# Shaping a minibinder against a bacterial DNA alkylation repair enzyme

The target is a bacterial DNA alkylation repair enzyme, or possibly one domain of it. Its site is a mostly helical surface that mixes hydrophobic, small polar and charged residues.

Target sequence: MLQGLVIGSIKQAPQEKLPLIAQFIPKIDNWSVCDSFCSGLKFTKTNQALVWDFLQPYCQSTNAYDVRFAVVILLNYYVDEQYIQKTLQLLDDISHEDYYVKMALAWAVSICYIKMPKQTMPYLKNNHLDLFTYNKALQKITESLRIDADTKQIIRAMRRK

The starting binder has 63 residues and meets the site with two helices: SSSEALEEFIKEFLEEFRVDIRNYMGNGDGDGDDDDDEEEFKRIMEKFERIFMEILEDVEKEN

The two are predicted to dock like this:
Amino acid sequence: MLQGLVIGSIKQAPQEKLPLIAQFIPKIDNWSVCDSFCSGLKFTKTNQALVWDFLQPYCQSTNAYDVRFAVVILLNYYVDEQYIQKTLQLLDDISHEDYYVKMALAWAVSICYIKMPKQTMPYLKNNHLDLFTYNKALQKITESLRIDADTKQIIRAMRRK
Amino acid sequence: SSSEALEEFIKEFLEEFRVDIRNYMGNGDGDGDDDDDEEEFKRIMEKFERIFMEILEDVEKEN
Repeated sequence: MLQGLVIGSIKQAPQEKLPLIAQFIPKIDNWSVCDSFCSGLKFTKTNQALVWDFLQPYCQSTNAYDVRFAVVILLNYYVDEQYIQKTLQLLDDISHEDYYVKMALAWAVSICYIKMPKQTMPYLKNNHLDLFTYNKALQKITESLRIDADTKQIIRAMRRK
Repeated sequence: SSSEALEEFIKEFLEEFRVDIRNYMGNGDGDGDDDDDEEEFKRIMEKFERIFMEILEDVEKEN
């Protein structure tokens, strides 16, 4: 019961949040809790370097929710001019058999394109994504209302067999 | 104390989450157009509360 958890006005340093996050992640047992938890870590927006270092070991974990955590943090907070190339490289390096990891990867790549098409198109043309993830990312791009019809046709033509 | 720092984080996290869900549900264009989103939010909140309580118990025992 959390009613007794309301405390005083003590400000918490961003670095002090990392141990709680590290203890939360192993308790995640479904994708909606994972994604919702990630969306609540908005302190990342003003602490990108700190959280970037924190997320690195999760990218290569054998636990699917660890990897999904890292991917969803990347798509939420690391699609910008400073991080786009590093983010695409991390996404390209992730390989996991789990369906929900592949779906998160496809989602993350699609967000990279939708927000930053100039930086992401070269990556779409030359990457190491598995076939399912790559084609799913293209599908998610063509489903976006933010992408015009001519661009959608170009993206559809990039599907792989 | 470390317990006080954890409780402050939990409070801030839950408040930010409530705001996000209100904004998501208030606009209705994120593929969620039914009452299942409110049920999902409630289930997620209950899960967060359970996990946070477990973490606080774990920290107390390690002291």

All structures and outcomes here are computed rather than measured, with each effect judged by comparing how the predicted interfaces score. Each trial modifies the current lead, the best design up to that point.

## The aromatic patch

What happens when F52M puts methionine in the binder's second helix?

Prediction: The variant ranks far lower than the starting design. Binder Phe52 rests against target Leu20 and Phe24, whereas with methionine the binder cannot be placed reliably. A flexible chain may be a poor substitute for the flat ring.

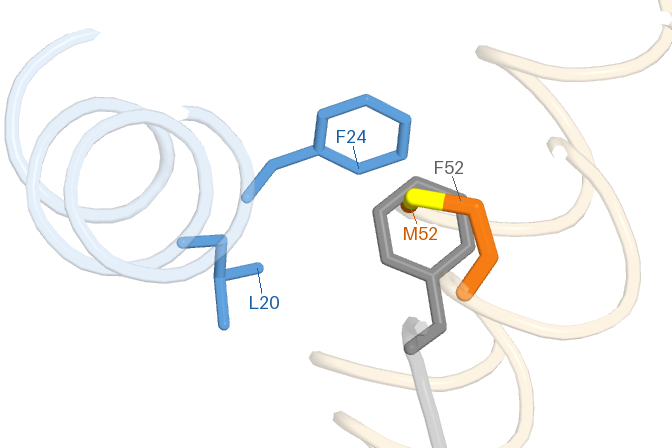
F52M is shown near target Leu20 and Phe24, with the old side chain gray, the new one orange and target residues blue. Only one of the repeated predictions is pictured each time, with dashes for its possible hydrogen bonds; the text goes by what most predictions agree on, which may be fewer bonds.

How does the same methionine fare within E8A/F9I/F52M?

Prediction: The combination is inferior by the score. Binder Glu8 has no consistent target contact, but Phe9 lies against target Lys17 and Leu20, so two interface rings are removed. The resulting pose is uncertain, and the effects of E8A and F9I cannot be separated.

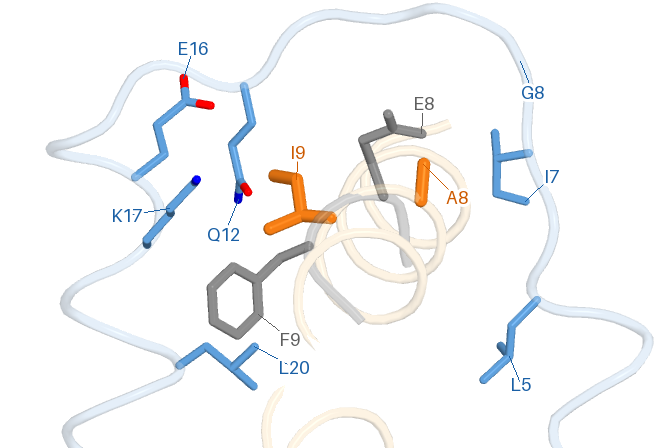
F9I and E8A are overlaid on the earlier pose, near target Glu16, Lys17 and Leu20.

What about F52Y, which adds a hydroxyl to the ring?

Prediction: Predicted affinity falls sharply. No dependable pose emerges to show what tyrosine touches. Its hydroxyl may be hard to accommodate beside the nonpolar target Leu20 and Phe24, suggesting that an aromatic ring alone is not enough.

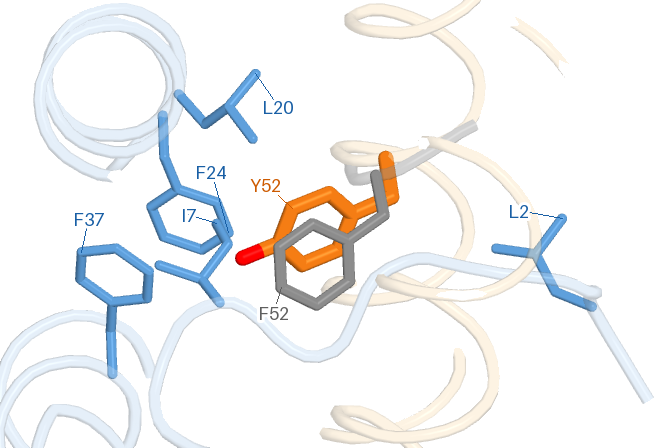
F52Y appears with target Leu20, Phe24 and Phe37.

What does E4F/F48V/E49W do?

Prediction: It brings a large predicted loss. Binder Phe48 nestles among target Phe24, Val33, Ser36 and Phe37, while Glu4 and Glu49 make no lasting target contacts. Valine probably underfills that space, although three changes and an uncertain pose leave the cause open.

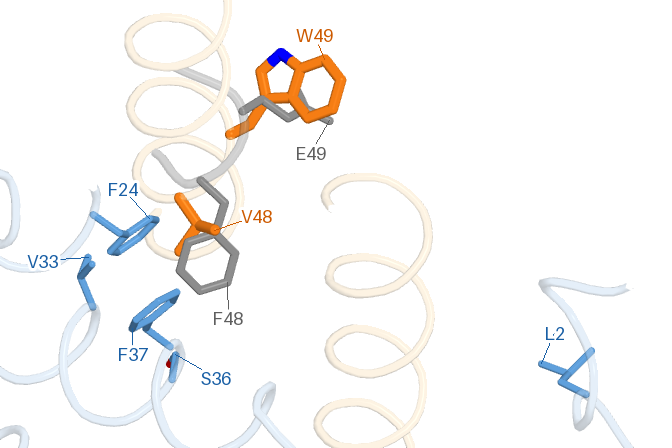
F48V and E49W are drawn with target Phe24, Val33, Ser36 and Phe37.

## Along target Ser32 to Lys42

How does the larger side chain of I44Y fare?

Prediction: It ranks lower, and the starting design remains the current lead. Binder Ile44 sits against target Ser32 and Ser36. The tyrosine variant finds no convincing placement, perhaps because its ring is too bulky for this close approach.

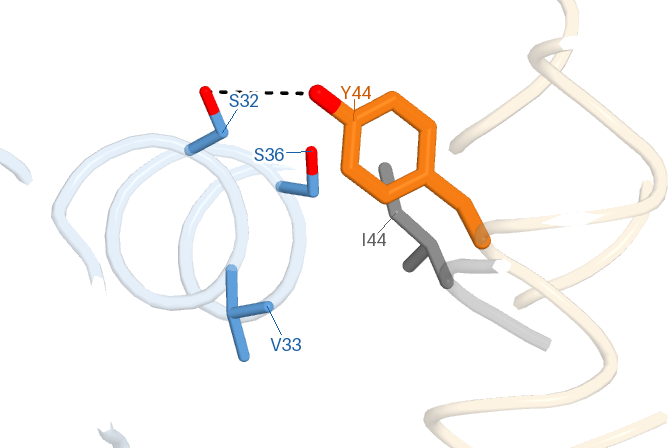
I44Y is shown beside target Ser32, Val33 and Ser36.

What follows when D20E lengthens an acidic side chain in the first helix?

Prediction: Predicted affinity rises greatly, and this variant becomes the current lead. Binder Asp20 forms a salt bridge with target Lys42, while Glu20 lies against both Gly40 and Lys42. The extra methylene may let the helix settle differently, since the pose shifts.

Binder Phe9 now reaches target Glu16, binder Ile10 replaces Leu6 against target Leu20, and binder Phe13 trades target Phe37 and Gly40 for Lys17. The benefit may come from this wider rearrangement.

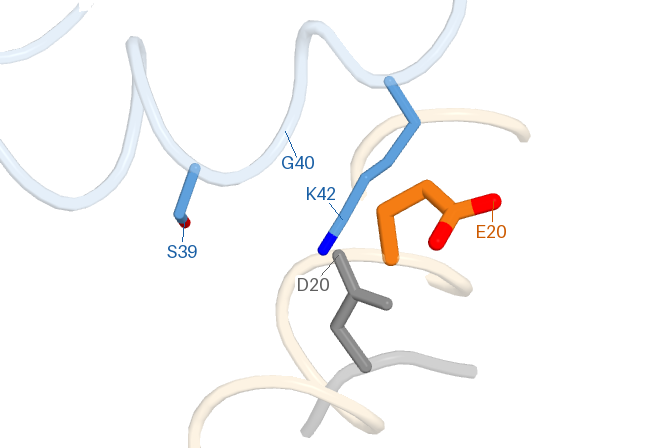
D20E appears with target Ser39, Gly40 and Lys42.

What is the effect of adding Y24Q/D35E/D37G?

Prediction: There is a predicted gain, and all three changes join D20E in the current lead. Binder Tyr24 leans on target Ser39, which Gln24 only grazes. Binder positions 35 and 37 have no regular target contact before or after. These contacts do not explain the gain, and no single change can be credited.

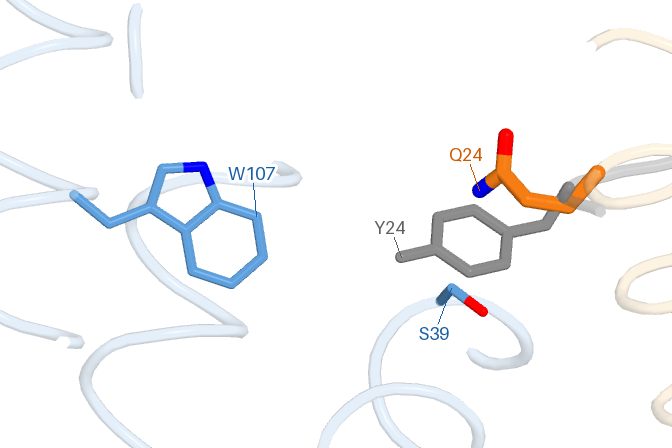
Y24Q is drawn with target Ser39 and Trp107.

## Hydrophobic contacts on both binder helices

How does F52M behave in this new background?

Prediction: It ranks far below the current lead. Binder Phe52 now touches only target Phe24, yet methionine again leaves the pose unresolved. The ring may also help support the binder's neighbouring side chains.

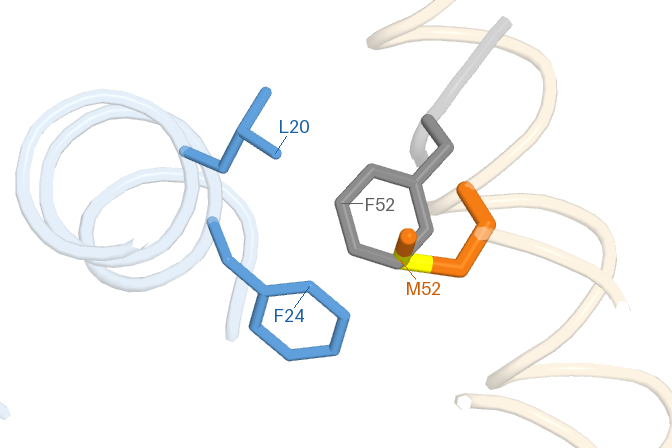
F52M is shown beside target Leu20 and Phe24.

What happens when I55V removes one carbon?

Prediction: Predicted affinity decreases steeply. Binder Ile55 meets target Gln23, Phe24 and Lys27. Valine keeps Gln23 and Lys27 but loses Phe24, suggesting that it is too short to cover the hydrophobic ring.

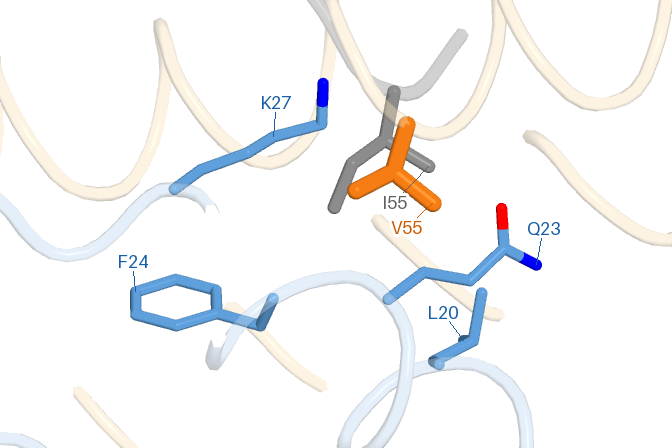
I55V appears with target Gln23, Phe24 and Lys27.

And what of the same trim in the first helix, I21V?

Prediction: The variant is far inferior by the score. Binder Ile21 fits against target Ser36, which valine scarcely reaches. Serine projects only a short way from its helix, so the binder probably needs the extra length.

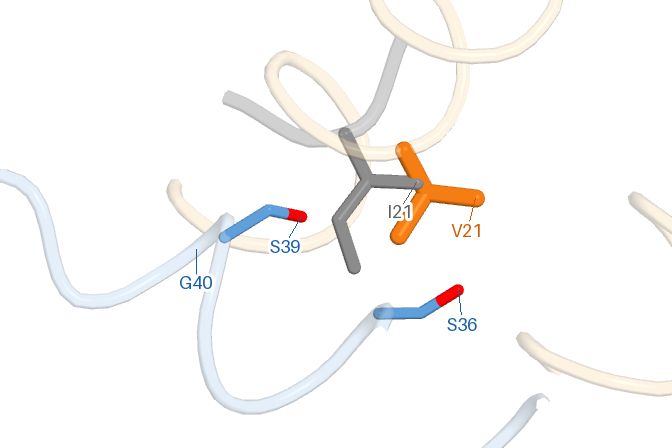
I21V is drawn with target Ser36, Ser39 and Gly40.

## The binder's charged surface

How does E12Q/E16D/E38G affect the design?

Prediction: The predicted loss is large. Binder Glu16 forms a salt bridge with target Lys17, while the shorter Asp16 hardly meets it. Binder positions 12 and 38 lack stable target contacts in either version. The broken bridge is a plausible cause, though Gly38 could also loosen its helix.

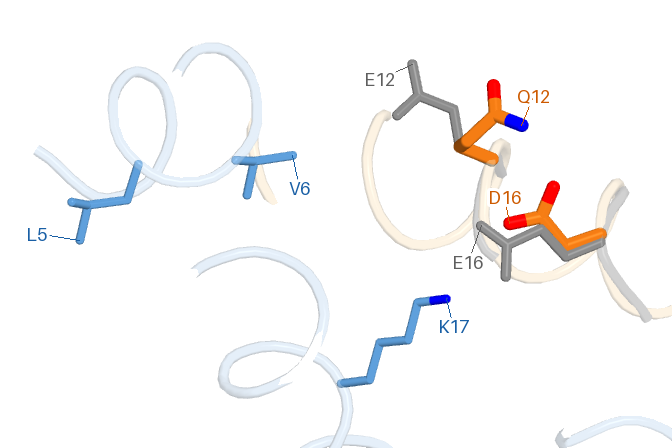
E16D and E12Q are shown with target Leu5, Val6 and Lys17.

What comes of D31N/D36P/I55V?

Prediction: It ranks much lower. Neither binder Asp31, in the loop, nor Asp36, in the second helix, steadily engages the target, and the variant has no trustworthy pose. Proline may disturb the helix, but I55V already produces a large predicted loss alone.

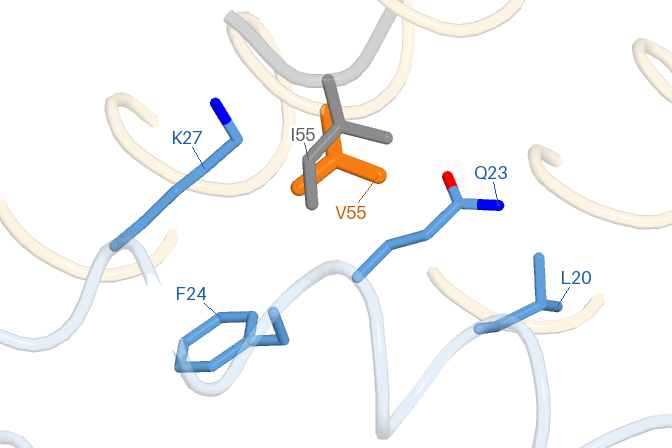
I55V appears near target Leu20, Gln23, Phe24 and Lys27.

What if K47R exchanges one positive side chain for another?

Prediction: Predicted affinity is essentially unchanged, and the current lead keeps Lys47. Both residues form a salt bridge with target Asp29 and lie against Val33. A long chain with a positive tip seems sufficient here.

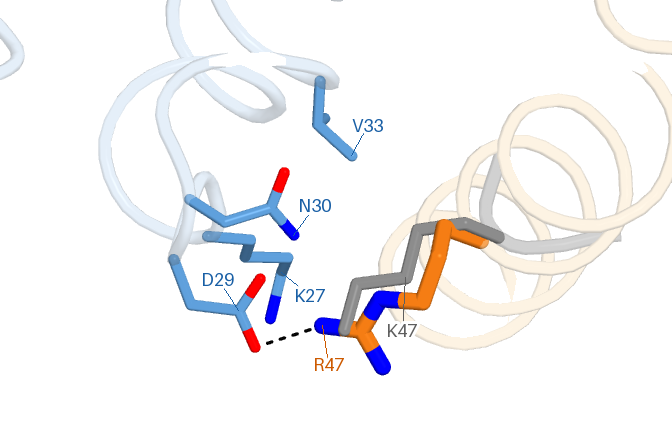
K47R is drawn with target Asp29 and Val33.

How does E54F, from acid to aromatic, compare?

Prediction: Predicted affinity falls markedly. Binder Glu54 both lies along target Lys27 and pairs with its charge. Phenylalanine retains the packing but cannot form the salt bridge, which points to charge as this position's main contribution.

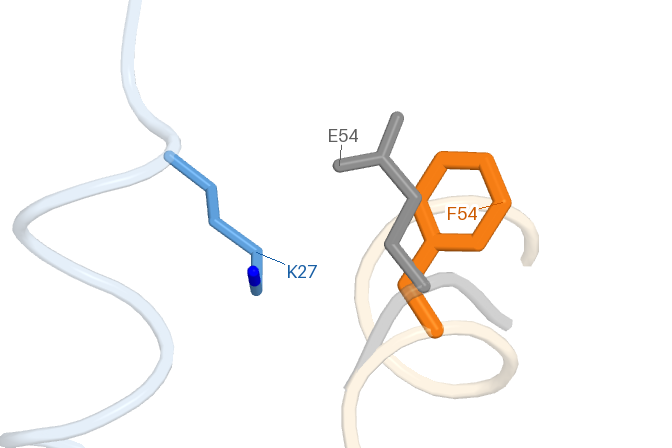
E54F is shown beside target Lys27.

## Around target Phe24

What does F48V do on its own?

Prediction: It is far inferior to the current lead by the score. Valine keeps target Phe24 but gives up Val33, Ser36 and Phe37. Elsewhere, binder Phe52 gains target Leu20, and binder Phe17 loses target Leu41. The large ring appears necessary to span this part of the site.

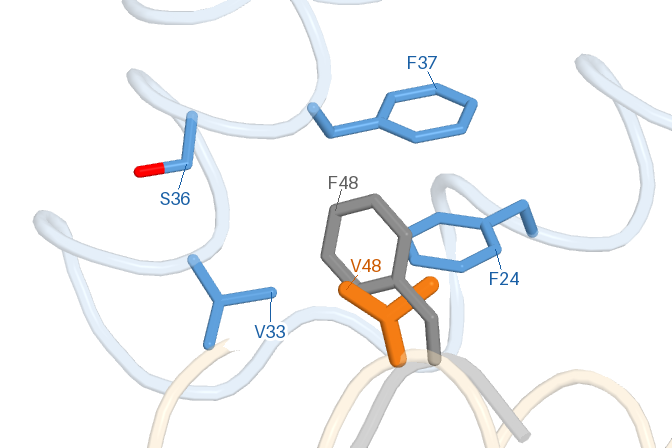
F48V appears among target Phe24, Val33, Ser36 and Phe37.

What happens when I55L keeps the size but moves the branch?

Prediction: The result is a large predicted loss. Leucine still meets target Gln23, Phe24 and Lys27, but the pose shifts. Binder Ala5 gains a backbone hydrogen bond to target Gln12, binder Glu8 also touches Gln12, and binder Leu6 returns to target Leu20.

Meanwhile, the contacts that binder Phe9, Ile10 and Phe13 acquired with D20E disappear. Isoleucine's shape may therefore help position the whole binder.

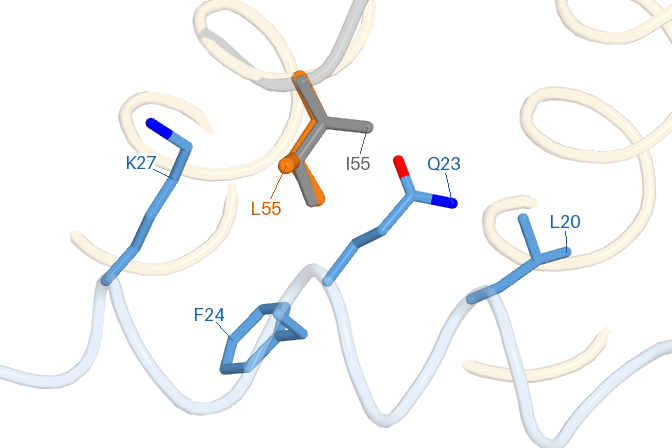
I55L is drawn with target Leu20, Gln23, Phe24 and Lys27.

## The whole interface

The best design carries D20E/Y24Q/D35E/D37G, ranks far higher than the start and has a confidently predicted interface.

Final sequence: SSSEALEEFIKEFLEEFRVEIRNQMGNGDGDGDDEDGEEEFKRIMEKFERIFMEILEDVEKEN

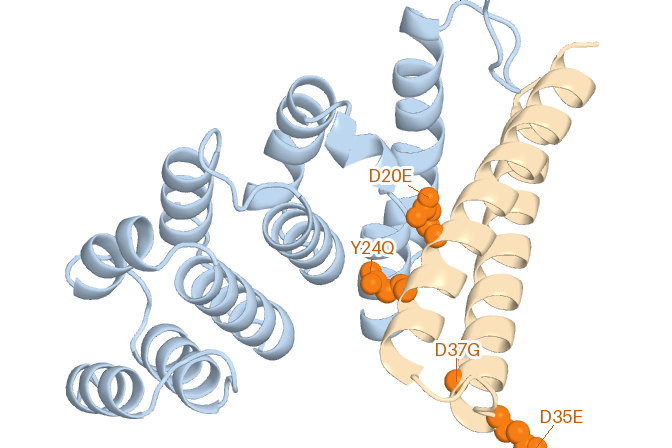
The final complex shows the target in pale blue and the binder in pale orange, with side chains that differ from the start as orange spheres.

The predictions favor a closely fitted hydrophobic centre. On the binder's second helix, that means phenylalanine at 48 and 52 and isoleucine at 55, which gather with Ile51 around target Phe24. Isoleucines at binder positions 21 and 44 suit target Ser36. On the first helix, Phe9, Ile10, Phe13 and Phe17 together cover target Leu20, Ile21, Phe37 and Leu41, although none is tested alone.

Around that centre, the predictions favor complementary charges with enough reach. In the final model, binder Glu16 pairs with target Lys17, binder Glu20 with target Lys42, and binder Glu54 and Asp58 with target Lys27. Either lysine or arginine at binder position 47 serves target Asp29.

The binder changes they disfavor are valine at 21, 48 or 55, leucine at 55, methionine or tyrosine at 52, tyrosine at 44, and phenylalanine in place of the acid at 54. Even conservative hydrophobic swaps can cost much predicted affinity here, so length and branching deserve as much attention as chemical class.